Engineer: The target is a thioredoxin family protein from a Deltaproteobacteria bacterium.

Target sequence: MQSLNNHSFFHTLEAPGASGLVVFTKPGCGACRHVKALLLALAADIPAPLYELNVEESPGVAAELDVFHLPAMFLFRDGALWGELHAEARREALLAAIEAAWRSV

Starting minibinder: NIEELRRKIIKILVEAFLKELKKKAKNLTTKEIATISIKFLTILQAIAIDNPELRKKIRKLQEVVRESQKLPPEEAVERISEDFEKFINN

Co-folded model of the target and the binder:
């Protein structure tokens, strides 16, 4: 899972044709570690690269996207913010949420 | 200054895009209209990438375009044109 920061986040995810699923995290966040482990286990089934952003290292990015609770997950497709993912931290729930967001109009 | 030049470039690009969209929309589905409009907005995002306020406004336009897929083609073009024109005139 590649780390992004305030210098790379928008250049990576909002470039033409870009895609990514990014998880917002902080050190010491047990729920963040759990979701990261689930996403890594699902990586082959996810149609986009996986990224992480540490909100303590890059608070400006978190503020721009109105991230108030962690972990937060965002899907980018075709260089556009496609949606925030809301799902239980379970394999099937995460995959279903990712597929639904990916297919959304 | 650099921000005034950026706004002029964006205005020219948006006006040209809307002119071409209105011509082509007669032969496009609403999904195709949204696809080309998202591709265009991503190019604008590259121009605006270092300006947080412009990034946010362009993201809002991307959302409008995605939501317009619920509309018939003529209404989708009207909605897109209206919001894009507001963006460049504000």

Where is the site?

Analyst: It spans the target's helical F10, H11, E64 and L65, strand residues A80 to W82, and loop residues E14 to P16, D78, G79, S104 and V105. All structures and binding outcomes here are computed predictions, not measurements.

Engineer: What does E63K do? Binder E63, in helix 3, has no stable target contact.

Analyst: The variant is far superior by the score and becomes the current lead. K63 makes no stable contact either. Reversing the charge may suit the nearby acidic target surface, but contacts don't explain the gain.

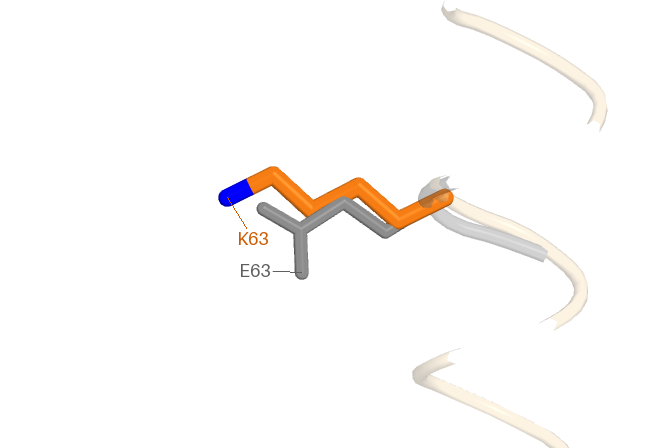
E63K, with no target residue near enough to draw; close-ups show old side chains gray, new ones orange and target residues blue. Throughout, dashed lines are the polar contacts of just the one model drawn; some don't hold up in repeat predictions, and the text doesn't count them.

Engineer: And R55N? Binder R55 rests against target F10 and forms a salt bridge with target E64.

Analyst: By the score it is far inferior, with no reliable binding arrangement predicted. Short, neutral asparagine probably cannot replace arginine's reach and charge.

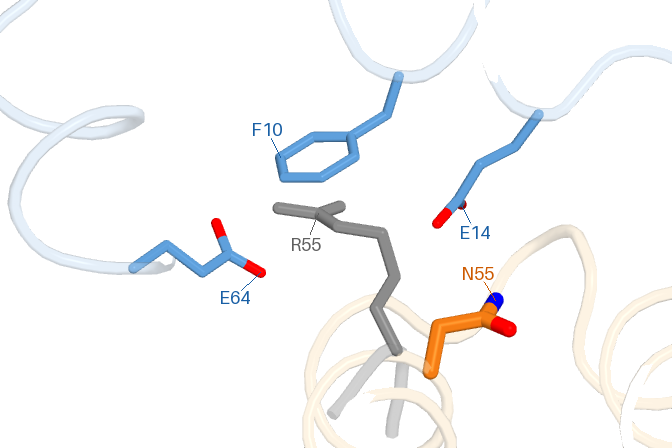
R55N with target F10, E14 and E64.

Engineer: Next is I49V+R59L+Q62M. Binder I49 touches target F10 and H11, and Q62 touches target A80. Binder R59 pairs with target E14 and E64 and lies against L65 and L81.

Analyst: This is far inferior by the score, and its placement is uncertain. Losing R59's salt bridges is a plausible cause, though the changes aren't separated.

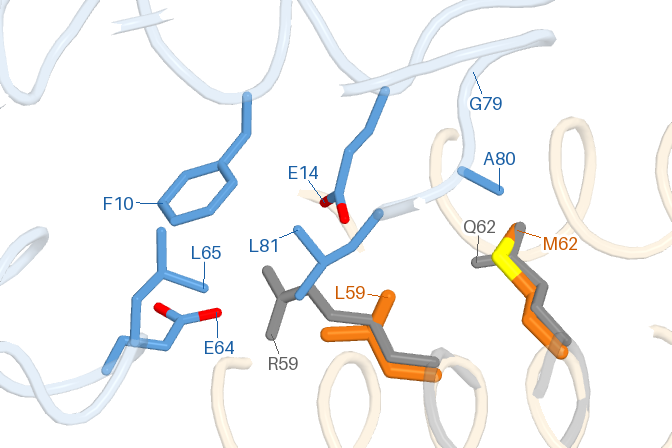
R59L+Q62M overlaid on the earlier design's pose, with target residues including E14, E64 and A80.

Engineer: What about I2K, in helix 1, where isoleucine has no lasting target contact?

Analyst: The score is essentially level, so the current lead stays. Lysine also sits outside the interface.

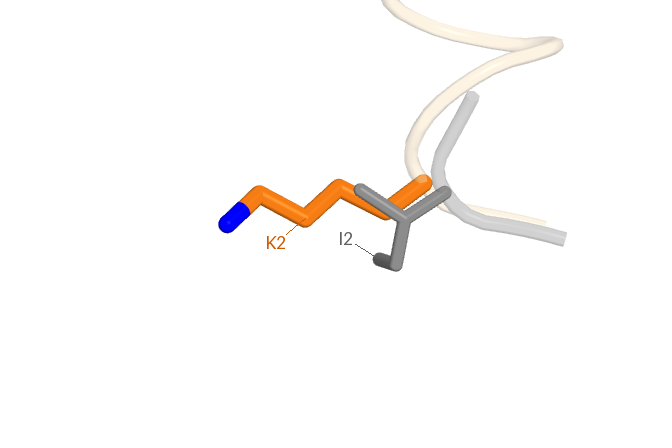
I2K, with no target residue in drawing range.

Engineer: In A34I+V65A+R66K, only binder R66 starts with stable contacts. It touches target W82 and V105 and hydrogen-bonds to their backbones and to S104.

Analyst: Superior by the score, this becomes the current lead. Binder I34 and K31 now meet target V105, while A65 makes no contact. K66 keeps the packing but hydrogen-bonds only to target W82, and binder R59 stops packing against target E64. Added nonpolar contact may help, but no change can be credited alone.

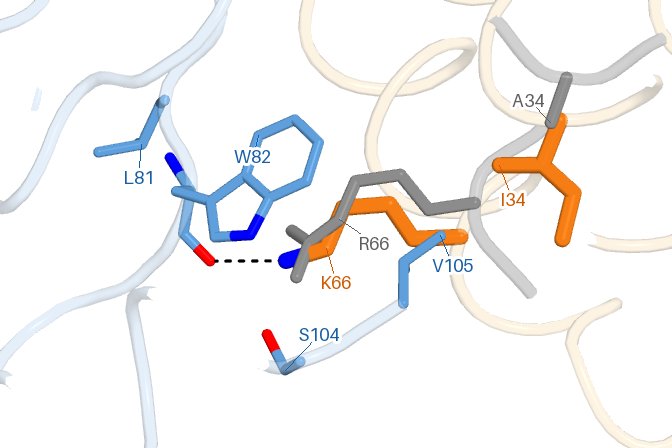
A34I+R66K with target L81, W82, S104 and V105.

Engineer: How does K39I+P52Y+K66R fare? Binder K39 grazes target D78, P52 grazes target E64, and K66 holds target W82 and V105.

Analyst: It comes out far inferior by the score. R66 regains its hydrogen bonds, Y52 meets target E64, and I39 has no stable contact. Binder T42 loses its bond to target D78's backbone, and binder I49 leaves target F10. Bulky tyrosine might shift the binder, though that isn't isolated.

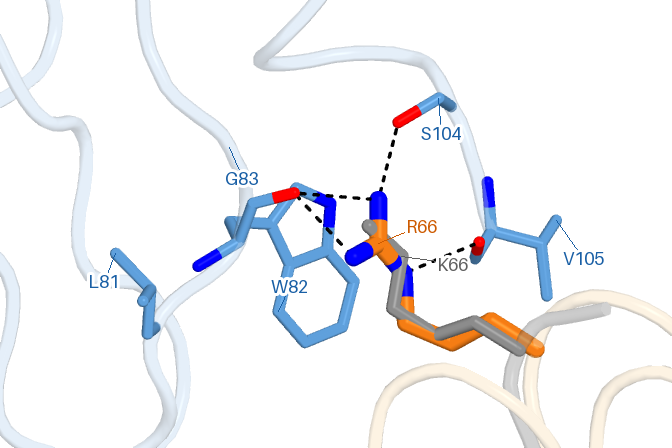
K66R with target residues including W82, S104 and V105.

Engineer: And T35L? Binder T35, in helix 2, has no persistent target contact.

Analyst: It is roughly tied by the score and isn't kept. Leucine reaches target W82 and V105, so extra nonpolar contact need not improve predicted binding.

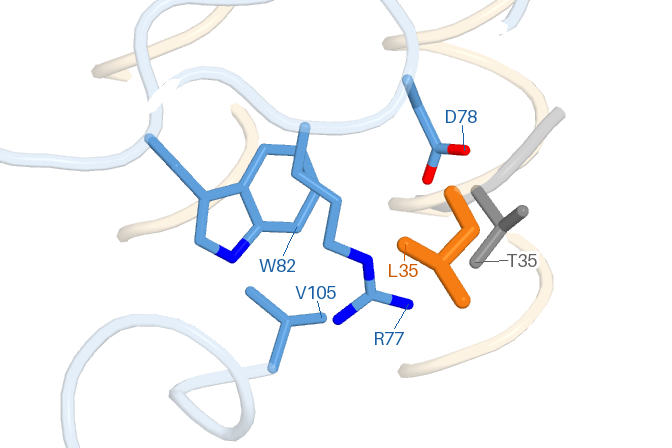
T35L with target R77, D78, W82 and V105.

Engineer: Consider R59H+Q69K. Binder R59 bridges target E14 and E64, while Q69 only brushes target V105.

Analyst: The pair is far inferior by the score. H59 touches target F10, L65 and L81 and hydrogen-bonds to E14, while K69 brushes target S104. Binder R55 picks up a salt bridge to target E14, but binder T42 loses target A15, P16 and D78. Histidine, shorter and mostly neutral, forms neither of R59's bridges, which likely contributes.

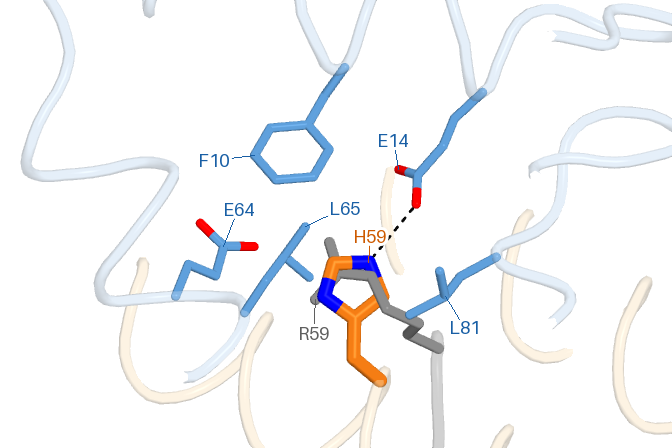
R59H with target F10, E14, E64, L65 and L81.

Engineer: What of Q45R+K56S? Binder Q45 hydrogen-bonds to target E14, and K56 lies against target E64.

Analyst: By the score, this is far inferior. R45 bridges both target glutamates, but S56 loses contact, and binder T42 shifts toward target E14, away from A15, P16 and D78. Another arginine may crowd groups that R59 already engages, or the shortened residue 56 may matter.

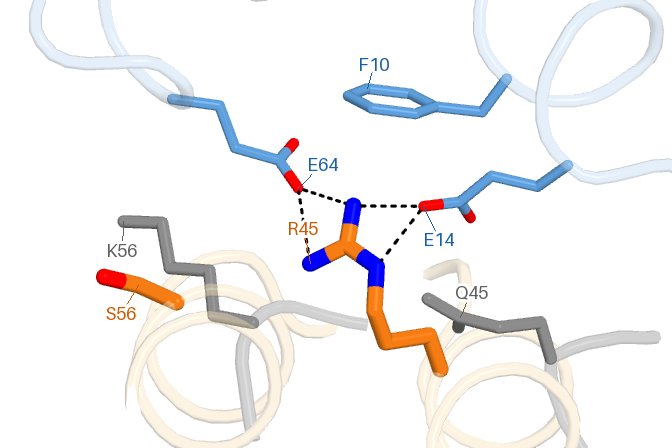
Q45R+K56S with target F10, E14 and E64.

Engineer: And P52A, where the binder's proline just skims target E64?

Analyst: The score hardly moves, and the current lead stands. Alanine skims it too, suggesting the proline ring is dispensable.

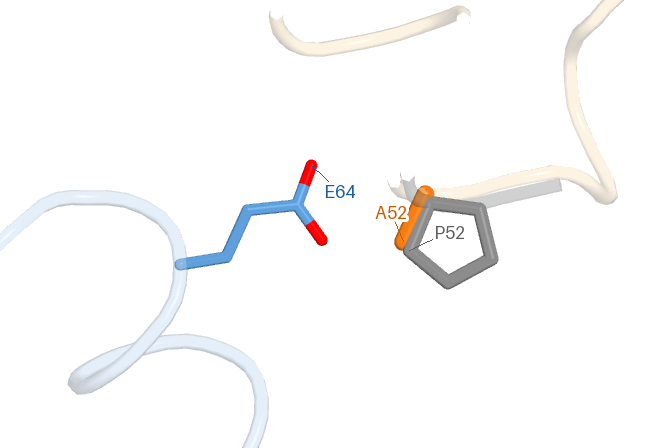
P52A with target E64.

Engineer: K56Y replaces the lysine resting on target E64. What follows?

Analyst: It is inferior by the score. Tyrosine makes no stable contact, although binder R59 packs more against target E14 and E64. Like serine, it lacks the flexible, positive side chain that probably suits this acidic neighbor.

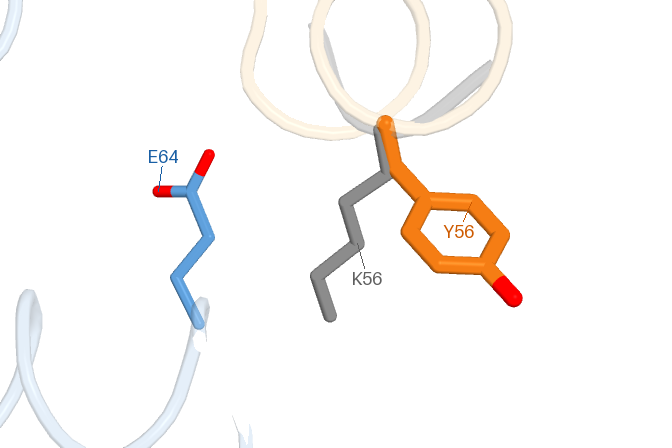
K56Y with target E64.

Engineer: How does I2K do on the current lead, where I2 still has no target contact?

Analyst: Again it is about even by the score and isn't adopted. K2 stays clear of the target.

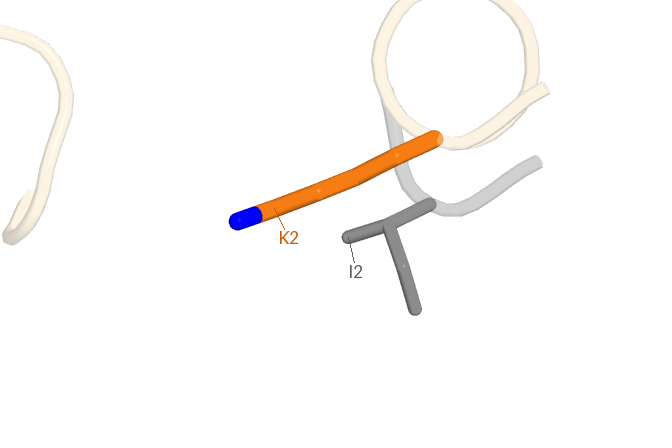
I2K, with no target residue close enough to show.

Engineer: Take I34V+R59M. Binder I34 touches target V105, and R59 pairs with both target glutamates.

Analyst: The variant is far inferior by the score, with no trustworthy placement. Methionine offers length without charge, so lost salt bridges are a likely cause, though the smaller valine could contribute.

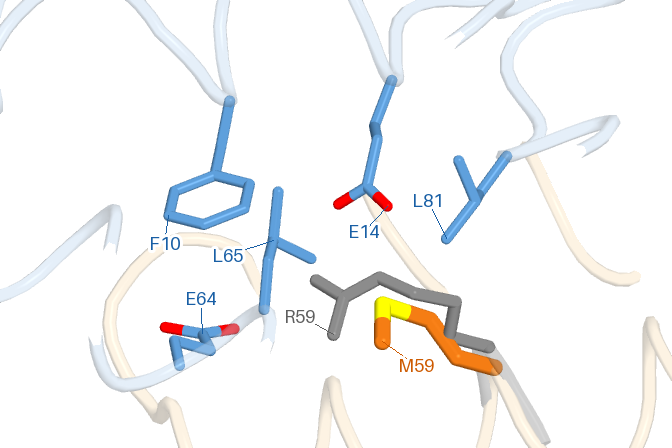
R59M overlaid on the earlier design's pose, with target F10, E14, E64, L65 and L81.

Engineer: What about Q45R+R55E+R59E? Binder Q45 bonds to target E14, R55 to target E64, and R59 to both.

Analyst: Far inferior by the score, it has no dependable docked structure. The new glutamates would face the target's own, so repulsion is a reasonable inference.

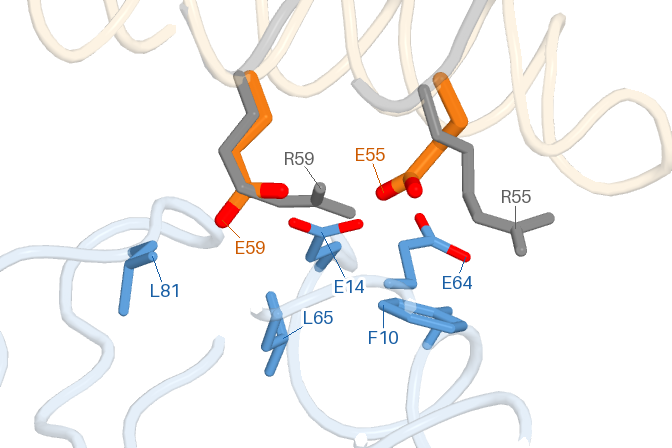
R55E+R59E overlaid on the earlier design's pose, with target F10, E14, E64, L65 and L81.

Engineer: And I34V+I38F? Binder I34 sits against target V105, and I38 against target W82.

Analyst: This proves far inferior by the score, and how it docks is unclear. Phenylalanine may be too bulky beside the tryptophan, but valine's part remains unresolved.

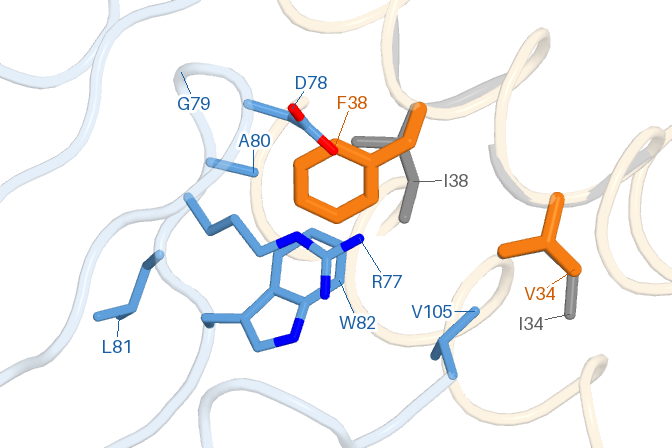
I34V+I38F overlaid on the earlier design's pose, with target residues including W82 and V105.

Engineer: In N27K+T42V, binder N27 has no stable contact. Binder T42 touches target A15, P16 and G79 and hydrogen-bonds to D78's backbone.

Analyst: It is superior by the score and becomes the current lead. K27 stays off the target. V42 touches target P16, G79 and A80, giving up A15 and the hydrogen bond. Binder D50 gains a hydrogen bond to target H11, and binder Q45 packs against target E14. Valine's similar shape with a methyl replacing the hydroxyl may suit this nonpolar patch, although N27K could contribute.

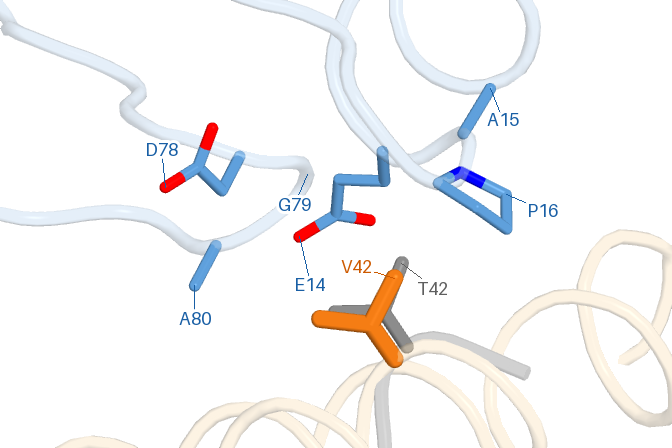
T42V with target E14, A15, P16, D78, G79 and A80.

Engineer: Which design is best overall?

Analyst: The one carrying N27K+A34I+T42V+E63K+V65A+R66K. It is far superior to the start by the score, with a confidently predicted interface.

Final sequence: NIEELRRKIIKILVEAFLKELKKKAKKLTTKEIITISIKFLVILQAIAIDNPELRKKIRKLQKVAKESQKLPPEEAVERISEDFEKFINN

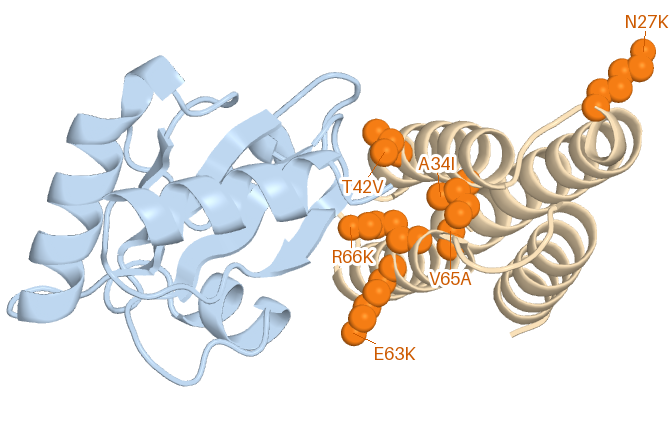
The final complex, target pale blue and binder pale orange, with side chains differing from the start as orange spheres.

Engineer: What does this target want from a binder?

Analyst: The predictions favor long, positive side chains at binder positions 55, 56 and 59, facing target E64 and E14, with the arginines also covering target F10. Lysine is favored over glutamate at binder 63, despite lacking contact.

Around these, the best model uses aliphatic binder residues: I34 against target V105, I38 against W82, V42 against P16, G79 and A80, and I49 against F10 and H11. Binder Q45, D50 and K66 hydrogen-bond to target E14, H11 and W82's backbone, respectively.

The predictions disfavor giving up the positive charge at binder 55, 56 or 59. Aromatics at 38 or 52 and arginine at 45 also look risky, though they appear only alongside other changes.